# A nanobody against a mycobacterial methyltransferase domain

The starting design was a nanobody modelled across a helix and a neighbouring strand of a methyltransferase domain protein from Mycobacterium. All structures here came from models, and the effects on binding were predicted from those interfaces, not measured.

Target sequence: MDFDALYRGESPGPGIPPMTTPPWDTKAPKENVIAWQTGGWVHGEVLDIGCGFGDNAIYLAQHGHRVTAMDISPTALITAERRAADAGVDVRFAAADATTLDGYTDRFDTVIDSGMFHCLDDDGKRSYAAAVHRATRPGPPC

Starting nanobody: EVQLVESGGGLVQAGGSLRLSCVASGITIENDFMAWYRQPPGNERDWVATILLDATDYADSVKGRFTVSRDNAKNTLYLQMNSLEPEDTATYYCWDRNRRIWGQGTLVTVSS

Co-folded model of the target and the binder:
């Protein structure tokens, strides 16, 4: 599936009709991210992997976290930046492949993944896990 | 030295066209979140257009008239401005969001 085409409102692949917005665009943070925030599980430098339109990242930034939000889709990130600006928060956005995370070593204390890992094939899952491990600071399990 | 330098501004009649350039030095802008802003006389700086890789977005007031693009070989951001209106009169600024660097601005004046 070509997620950038989907975020552009184009067909993401053969036989798939275009959509105005992705099916997962709730324009609100996910319930599990809210629970993680209210439960005190989010700390330090935060990475939101596969941020899409940035709703989780924006929510966490509104609660005072320093957030870097990544997606492979530059179309999604342009919308996410506008939503963050409209919300009056500063989020660091980057176009990045979550399976590599080139240039990110020991940078993050908390990593938020709201559905991206599940979408990867087995090779992608292994690459993702290695990249996230490299990008995450050593520390006690939370 | 890291800098962004805009050029191509000037005086143009309504309905005319201009192409602005923003040359980056000391950095490579290919993968950066790049934008154009404009500040009309006596007003706040307004967003005009954004480009990230092959994706673009525009303010409603310039859609269909302005095109943002990038030439990676020249490390240069462009703004093609067509069908110019007097309301487009402003100082135009190049912005690298990733590095939080502004250019010096280039003045565009659109006469009636």
């Amino acid at each position: 599936m070509d997620f950038d085409a989907l975020y552009r409102g184009e067909s993401p692949g053969p036989g798939i009709p275009p959509m105005t917005t992705p099916p997962w665009d709730t324009k609100a943070p996910k319930e599990n991210v809210i629970a993680w925030q209210t439960g005190g599980w989010v700390h330090g430098e935060v990475l939101d992997i596969g941020c899409g339109f940035g709703d989780n990242a924006i929510y966490l930034a509104q609660h005072g976290h320093r957030v870097t939000a990544m997606d492979i889709s530059p179309t999604a990130l342009i919308t996410a930046e506008r939503r963050a600006a409209d919300a009056g928060v500063d989020v660091r956005f980057a176009a990045a492949d979550a399976t590599t995370l080139d240039g990110y070593t020991d940078r993050f204390d908390t990593v938020i993944d709201s559905g991206m890992f599940h979408c990867l094939d087995d090779d992608g899952k292994r690459s993702y896990a290695a990249a996230v491990h490299r990008a995450t600071r050593p520390g006690p399990p939370c | 030295e890291v800098q962004l330098v805009e050029s191509g501004g000037g005086l143009v009649q309504a309905g005319g066209s201009l192409r602005l350039s923003c040359v980056a030095s000391g950095i490579t802008i290919e993968n950066d979140f790049m934008a154009w802003y404009r500040q009309p006389p006596g007003n706040e700086r307004d967003w005009v257009a954004t480009i990230l890789l092959d994706a673009t977005d525009y303010a409603d007031s310039v859609k269909g008239r302005f095109t943002v693009s990038r030439d990676n070989a020249k490390n240069t951001l462009y703004l093609q401005m067509n069908s110019l209106e007097p309301e487009d009169t402003a100082t135009y600024y190049c912005w690298d969001r990733n590095r939080r660097i502004w250019g010096q601005g280039t003045l565009v004046t659109v006469s009636s």

Residues are numbered sequentially along each chain, not by an antibody scheme. The nanobody's CDR2 covered a largely nonpolar helical patch formed by the target's Pro74, Thr75, Leu77 and Ile78. Phe33 of CDR1 lay beside it, and framework Trp47 rested against the target's Arg82. In CDR3, Arg97 formed salt bridges with the target's Glu81 and Asp90, while Arg100 paired with Asp90 close to the like charge of the target's Arg92.

Each variant carried one substitution in the nanobody and was compared with the baseline, the highest-ranking design up to that point.

## CDR2 and CDR1 along the helix

L52K replaced a CDR2 leucine that lay against the target's Pro74, Leu77 and Ile78. The result was a large predicted loss. The variant could not be placed reliably, probably because lysine brought a charge into a nonpolar patch with nothing to compensate for its loss of water.

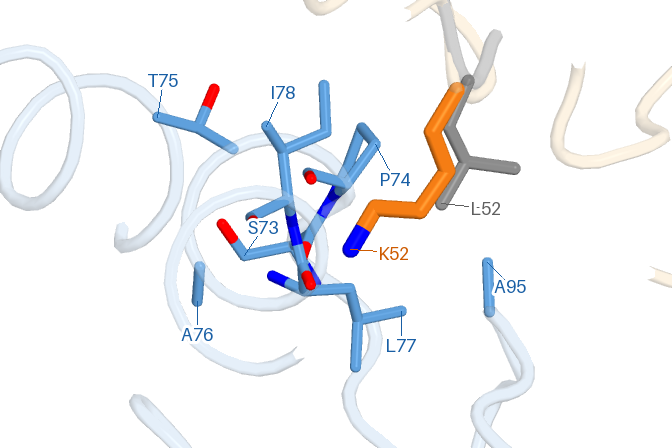
L52K laid onto the baseline's pose near Pro74, Leu77 and Ile78, with the old side chain gray, the new one orange and target residues blue. Only one of the repeated predictions is pictured each time, with dashes for its possible hydrogen bonds; only those that persist from model to model count as bonds in the text.

L53F enlarged the neighbouring leucine, which touched the target's Pro74. This variant ranked far lower, and its placement was uncertain. Aromatic rings often stack well on proline, but here the rigid ring may have been too broad for the space.

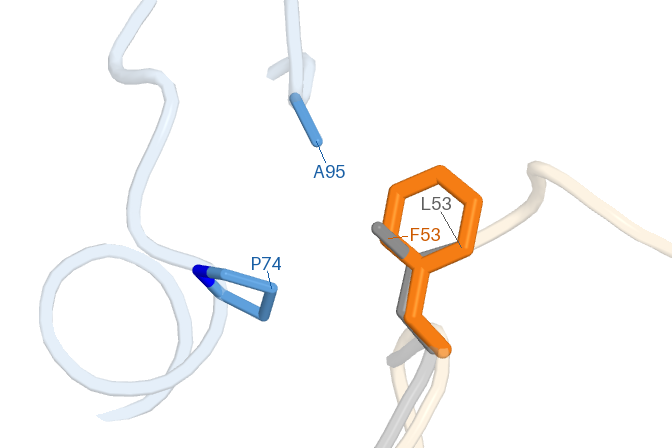
L53F beside the target's Pro74 and Ala95.

A55V added bulk to a CDR2 alanine that met the target's Pro74 and Thr75. Predicted binding was weaker. No dependable pose emerged, though a branched side chain plausibly fitted this close approach less well than a methyl group.

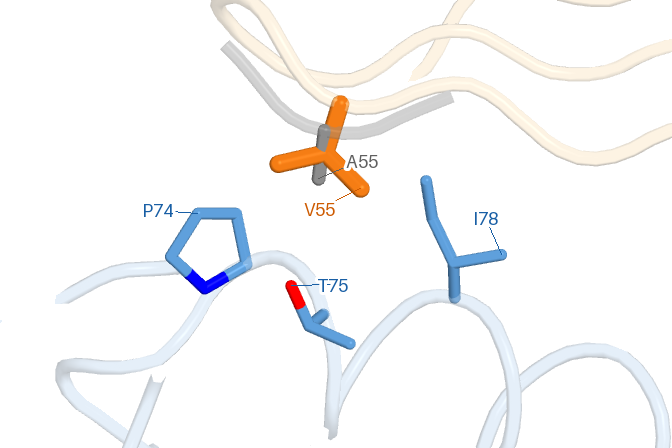
A55V near the target's Pro74, Thr75 and Ile78.

F33Y put a hydroxyl on the CDR1 ring that contacted the target's Leu77, Ile78, Glu81 and Phe93. The variant was predicted to bind much worse and had no trustworthy pose. The hydroxyl may have crowded the site or been buried without a hydrogen-bond partner.

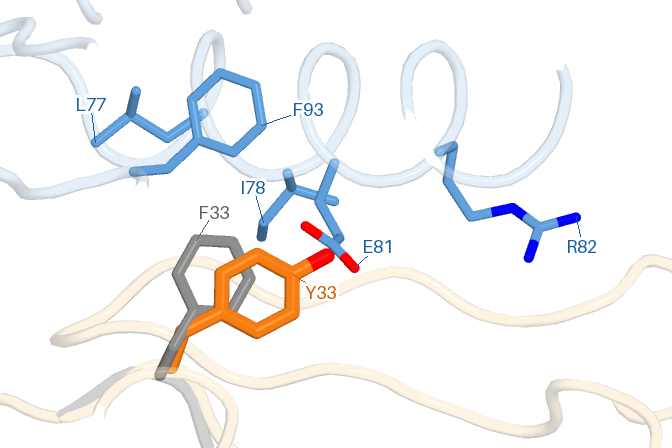
F33Y among the target's Leu77, Ile78, Glu81, Arg82 and Phe93.

D54E lengthened a CDR2 aspartate that had no consistent contact with the target. The ranking hardly moved, and the substitution was not kept. Glutamate only grazed the target's Pro74, suggesting that either acid could sit at this edge without contributing much.

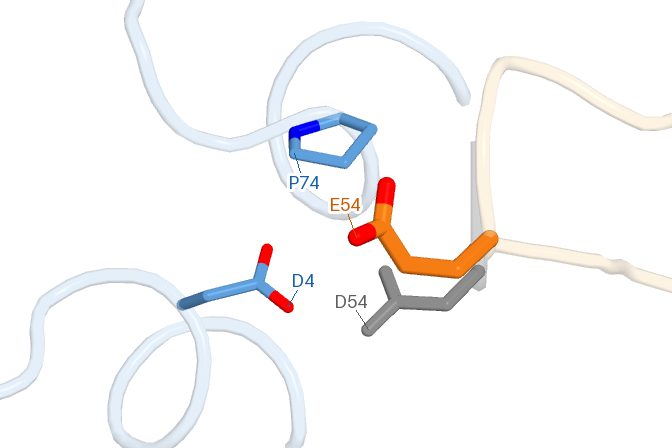
D54E with the target's Asp4 and Pro74.

T56L exchanged a CDR2 threonine that just brushed the target's Ile78. It brought a predicted loss and left the pose unresolved. So slight a contact does not explain the result; threonine may instead have helped shape the loop.

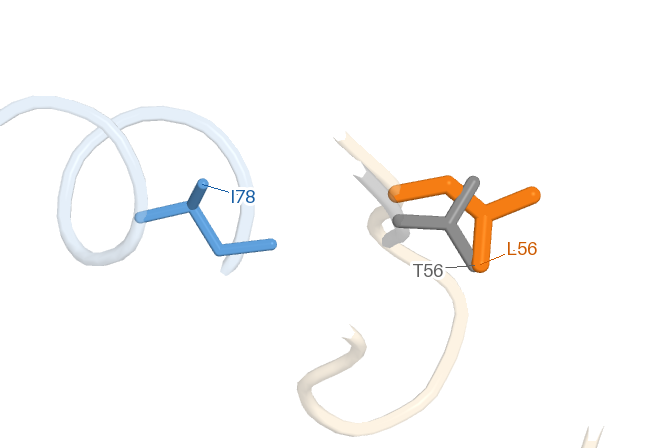
T56L near the target's Ile78.

## CDR3 and CDR1 around the target's Glu81 and Phe93

N98M altered a CDR3 asparagine in glancing contact with Phe93 on the target's strand. Predicted binding was far weaker, and the model settled on no clear arrangement. Methionine can suit an aromatic neighbour, but a short polar residue may have served this loop better.

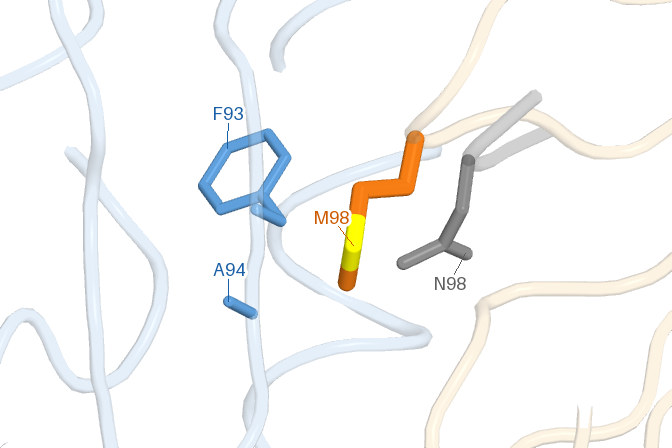
N98M beside the target's Phe93 and Ala94.

F33L removed the CDR1 ring from among the target's Leu77, Ile78, Glu81 and Phe93. This gave a predicted gain, and the variant became the baseline. Leu33 retained only the contact with Glu81, while the nanobody's framework Tyr37 gained a hydrogen bond to the target's Arg82. A smaller nonpolar side chain may have let the nanobody settle more comfortably, despite touching less of the target itself.

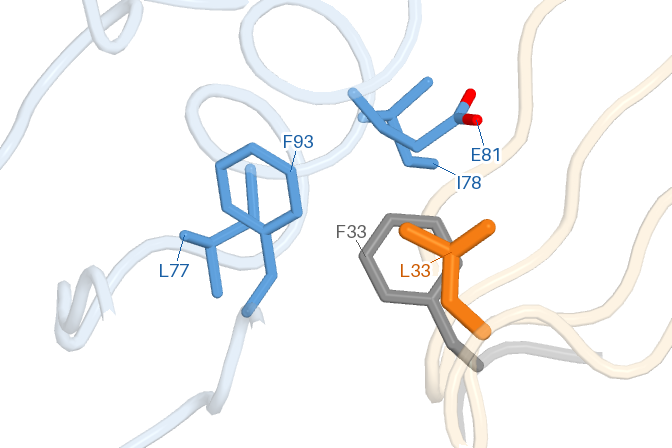
F33L near the target's Leu77, Ile78, Glu81 and Phe93.

L33R placed a positive charge where the new leucine rested against the target's Glu81. The variant ranked far below the baseline and could not be positioned with confidence. Although a salt bridge was conceivable, arginine was probably too long and polar for a site bordered by hydrophobic residues, consistent with the earlier tyrosine result.

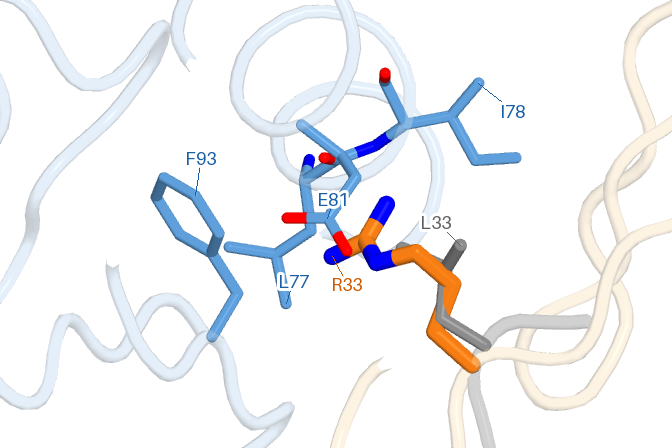
L33R near the target's Leu77, Ile78, Glu81 and Phe93.

R97Y replaced the CDR3 arginine that lay against the target's Glu81, formed salt bridges with it and Asp90, and hydrogen-bonded to the backbone of Val91. A large predicted loss followed. Without a reliable pose the cause was unclear, but tyrosine's long, rigid side chain may have fitted poorly between helix and strand.

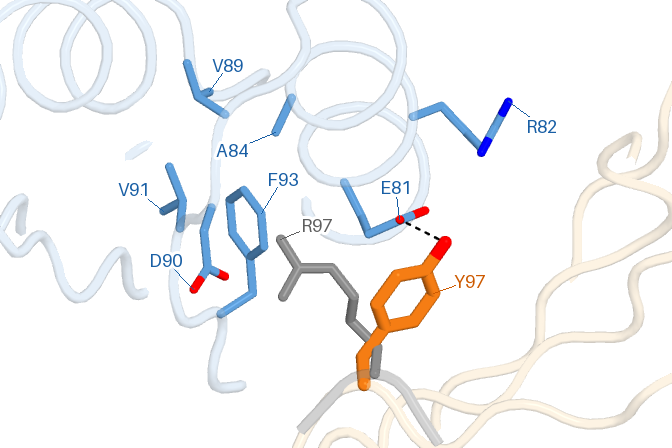
R97Y among the target's Glu81, Asp90, Val91 and Phe93.

N98F introduced a ring in place of the CDR3 asparagine that skimmed the target's Phe93. It was predicted to bind far worse, with no credible placement. Taken with methionine, this suggested that the position did not accommodate larger hydrophobic side chains.

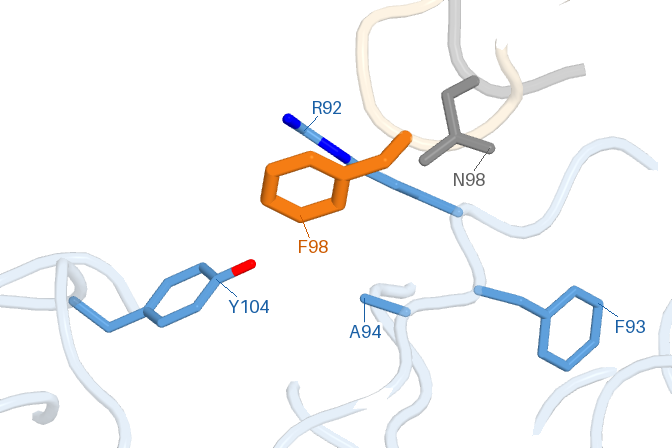
N98F beside the target's Arg92, Phe93 and Ala94.

## The CDR2 flank

I51V shortened a CDR2 isoleucine that made only marginal contact with the target's Ile78. Predicted binding was essentially unchanged, so the baseline stood. Valine made the same light contact, implying that the missing methyl group had added little.

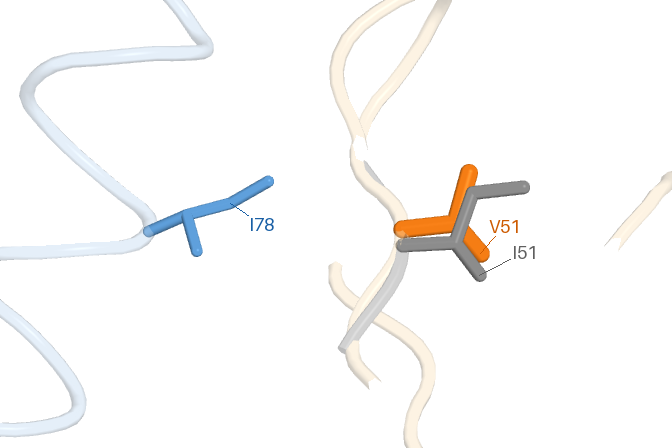
I51V near the target's Ile78.

I51T made the same lightly touching position polar. It ranked about level with the baseline and was not carried forward. Threonine still grazed the target's Ile78, although the nanobody's Asp57 lost its contact with that residue. All three side chains tried here were beta-branched, so shape may have mattered more than polarity.

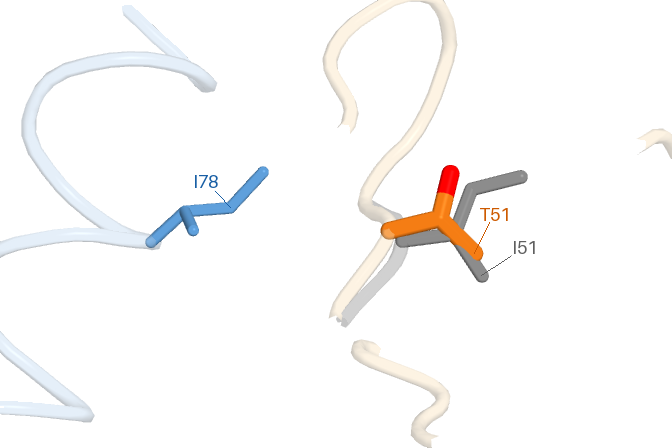
I51T near the target's Ile78.

## CDR3 at the strand

R97H put an imidazole in place of the arginine that paired with the target's Glu81 and Asp90 and bonded to the Val91 backbone. Predicted binding was much stronger, and this variant, which also carried F33L, became the baseline. His97 gave up the salt bridges but kept the Val91 hydrogen bond and lay against both Glu81 and Phe93. The nanobody's Asn98 now contacted the target's Arg92 and hydrogen-bonded to the backbone of Phe93.

The compact ring probably let CDR3 fit more closely along the strand, where tyrosine may have been too large. Exposed salt bridges compete with water and can be worth less than well-placed backbone hydrogen bonds.

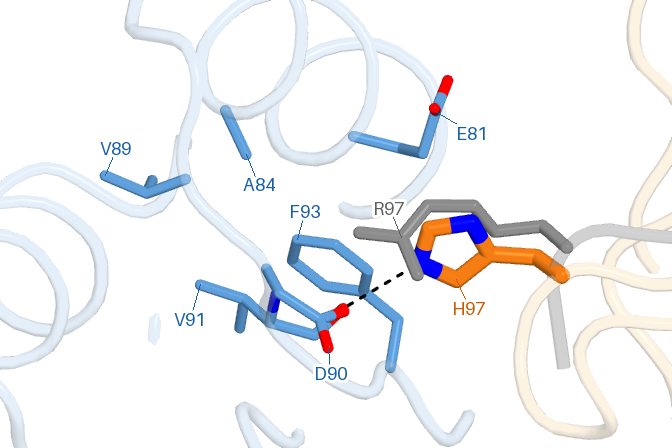
R97H among the target's Glu81, Asp90, Val91 and Phe93.

## CDR2 around the target's Ile78

T50H enlarged a CDR2 threonine that rested on the target's Ile78. The variant ranked much lower. His50 reached Ile78, Glu81 and Arg82 and hydrogen-bonded to Glu81, but the nanobody's Tyr37 lost its bond to Arg82, and Asn98 lost its hold on Arg92 and the Phe93 backbone. The ring apparently won local contacts by shifting the nanobody away from more valuable ones.

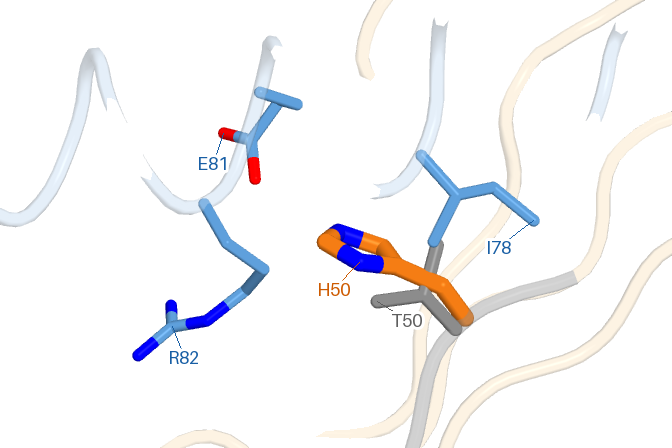
T50H beside the target's Ile78, Glu81 and Arg82.

D57Y substituted an aromatic ring for the CDR2 aspartate lying against the target's Ile78. The predicted loss was large, and no convincing pose was found. Tyrosine might have been too bulky against the helix, or the aspartate might have supported the loop's conformation.

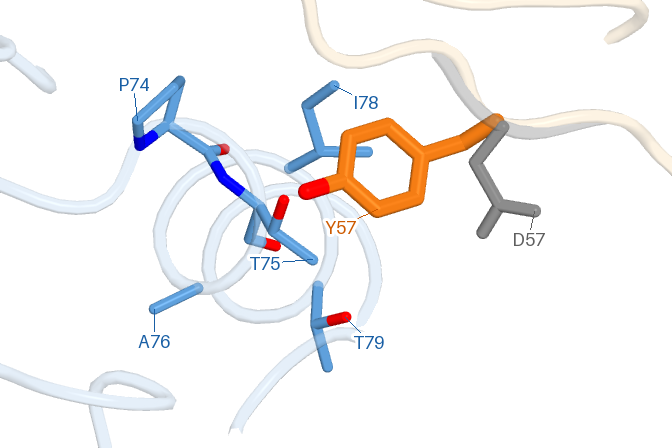
D57Y laid onto the baseline's pose near the target's Thr75, Ile78 and Thr79.

A55V was tried again, now alongside Leu33 and His97, at the alanine touching the target's Pro74 and Thr75. It was predicted to bind worse than the baseline. Valine kept those contacts and added Ile78, but CDR3 rearranged. The nanobody's His97 and Arg100 gained hydrogen bonds to the backbones of the target's Phe93 and Val91, respectively. Meanwhile His97 lost contact with Glu81, and Asn98 lost both its Arg92 contact and its Phe93 backbone bond. Extra bulk at one end of the interface seemed to disturb the other.

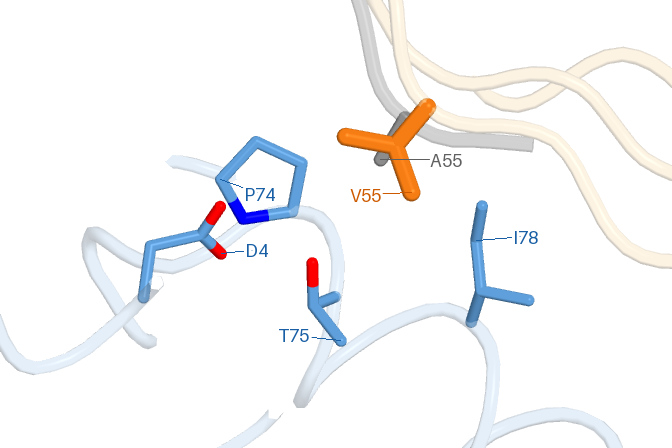
A55V near the target's Pro74, Thr75 and Ile78.

## What the target wants from a binder

The best design overall combined F33L and R97H. It ranked far higher than the start, and its interface was modelled with confidence.

Final nanobody: EVQLVESGGGLVQAGGSLRLSCVASGITIENDLMAWYRQPPGNERDWVATILLDATDYADSVKGRFTVSRDNAKNTLYLQMNSLEPEDTATYYCWDHNRRIWGQGTLVTVSS

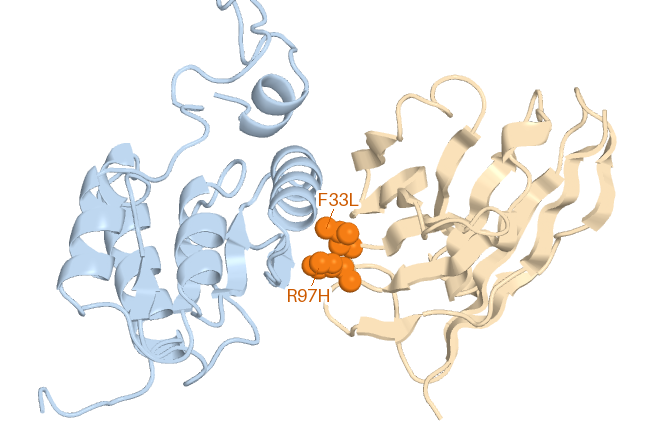
The final complex, with the target pale blue, the nanobody pale orange and the side chains changed from the start as orange spheres.

On the target's helical patch from Pro74 to Ile78, the predictions favored close, modestly sized partners: leucines at nanobody positions 52 and 53, alanine at 55, and the original Thr50, Thr56 and Asp57. Position 33, against the target's Glu81, did best with leucine, a nonpolar side chain smaller than the starting ring. Framework Tyr37 and Trp47 engaged the target's Arg82. Positions 51 and 54 tolerated the changes tried without benefiting.

Along the target's Val91 to Phe93, the predictions favored compact polar residues able to hydrogen-bond to backbone, namely His97 and Asn98, with the nanobody's Arg100 retaining its salt bridge to the target's Asp90. They argued against positive charge at nanobody positions 33 and 52, tyrosine at 33 and 97, large hydrophobic residues at 98, and added bulk where CDR2 already met the helix. A fit that engaged helix and strand together appeared to matter more than the reach of any single side chain.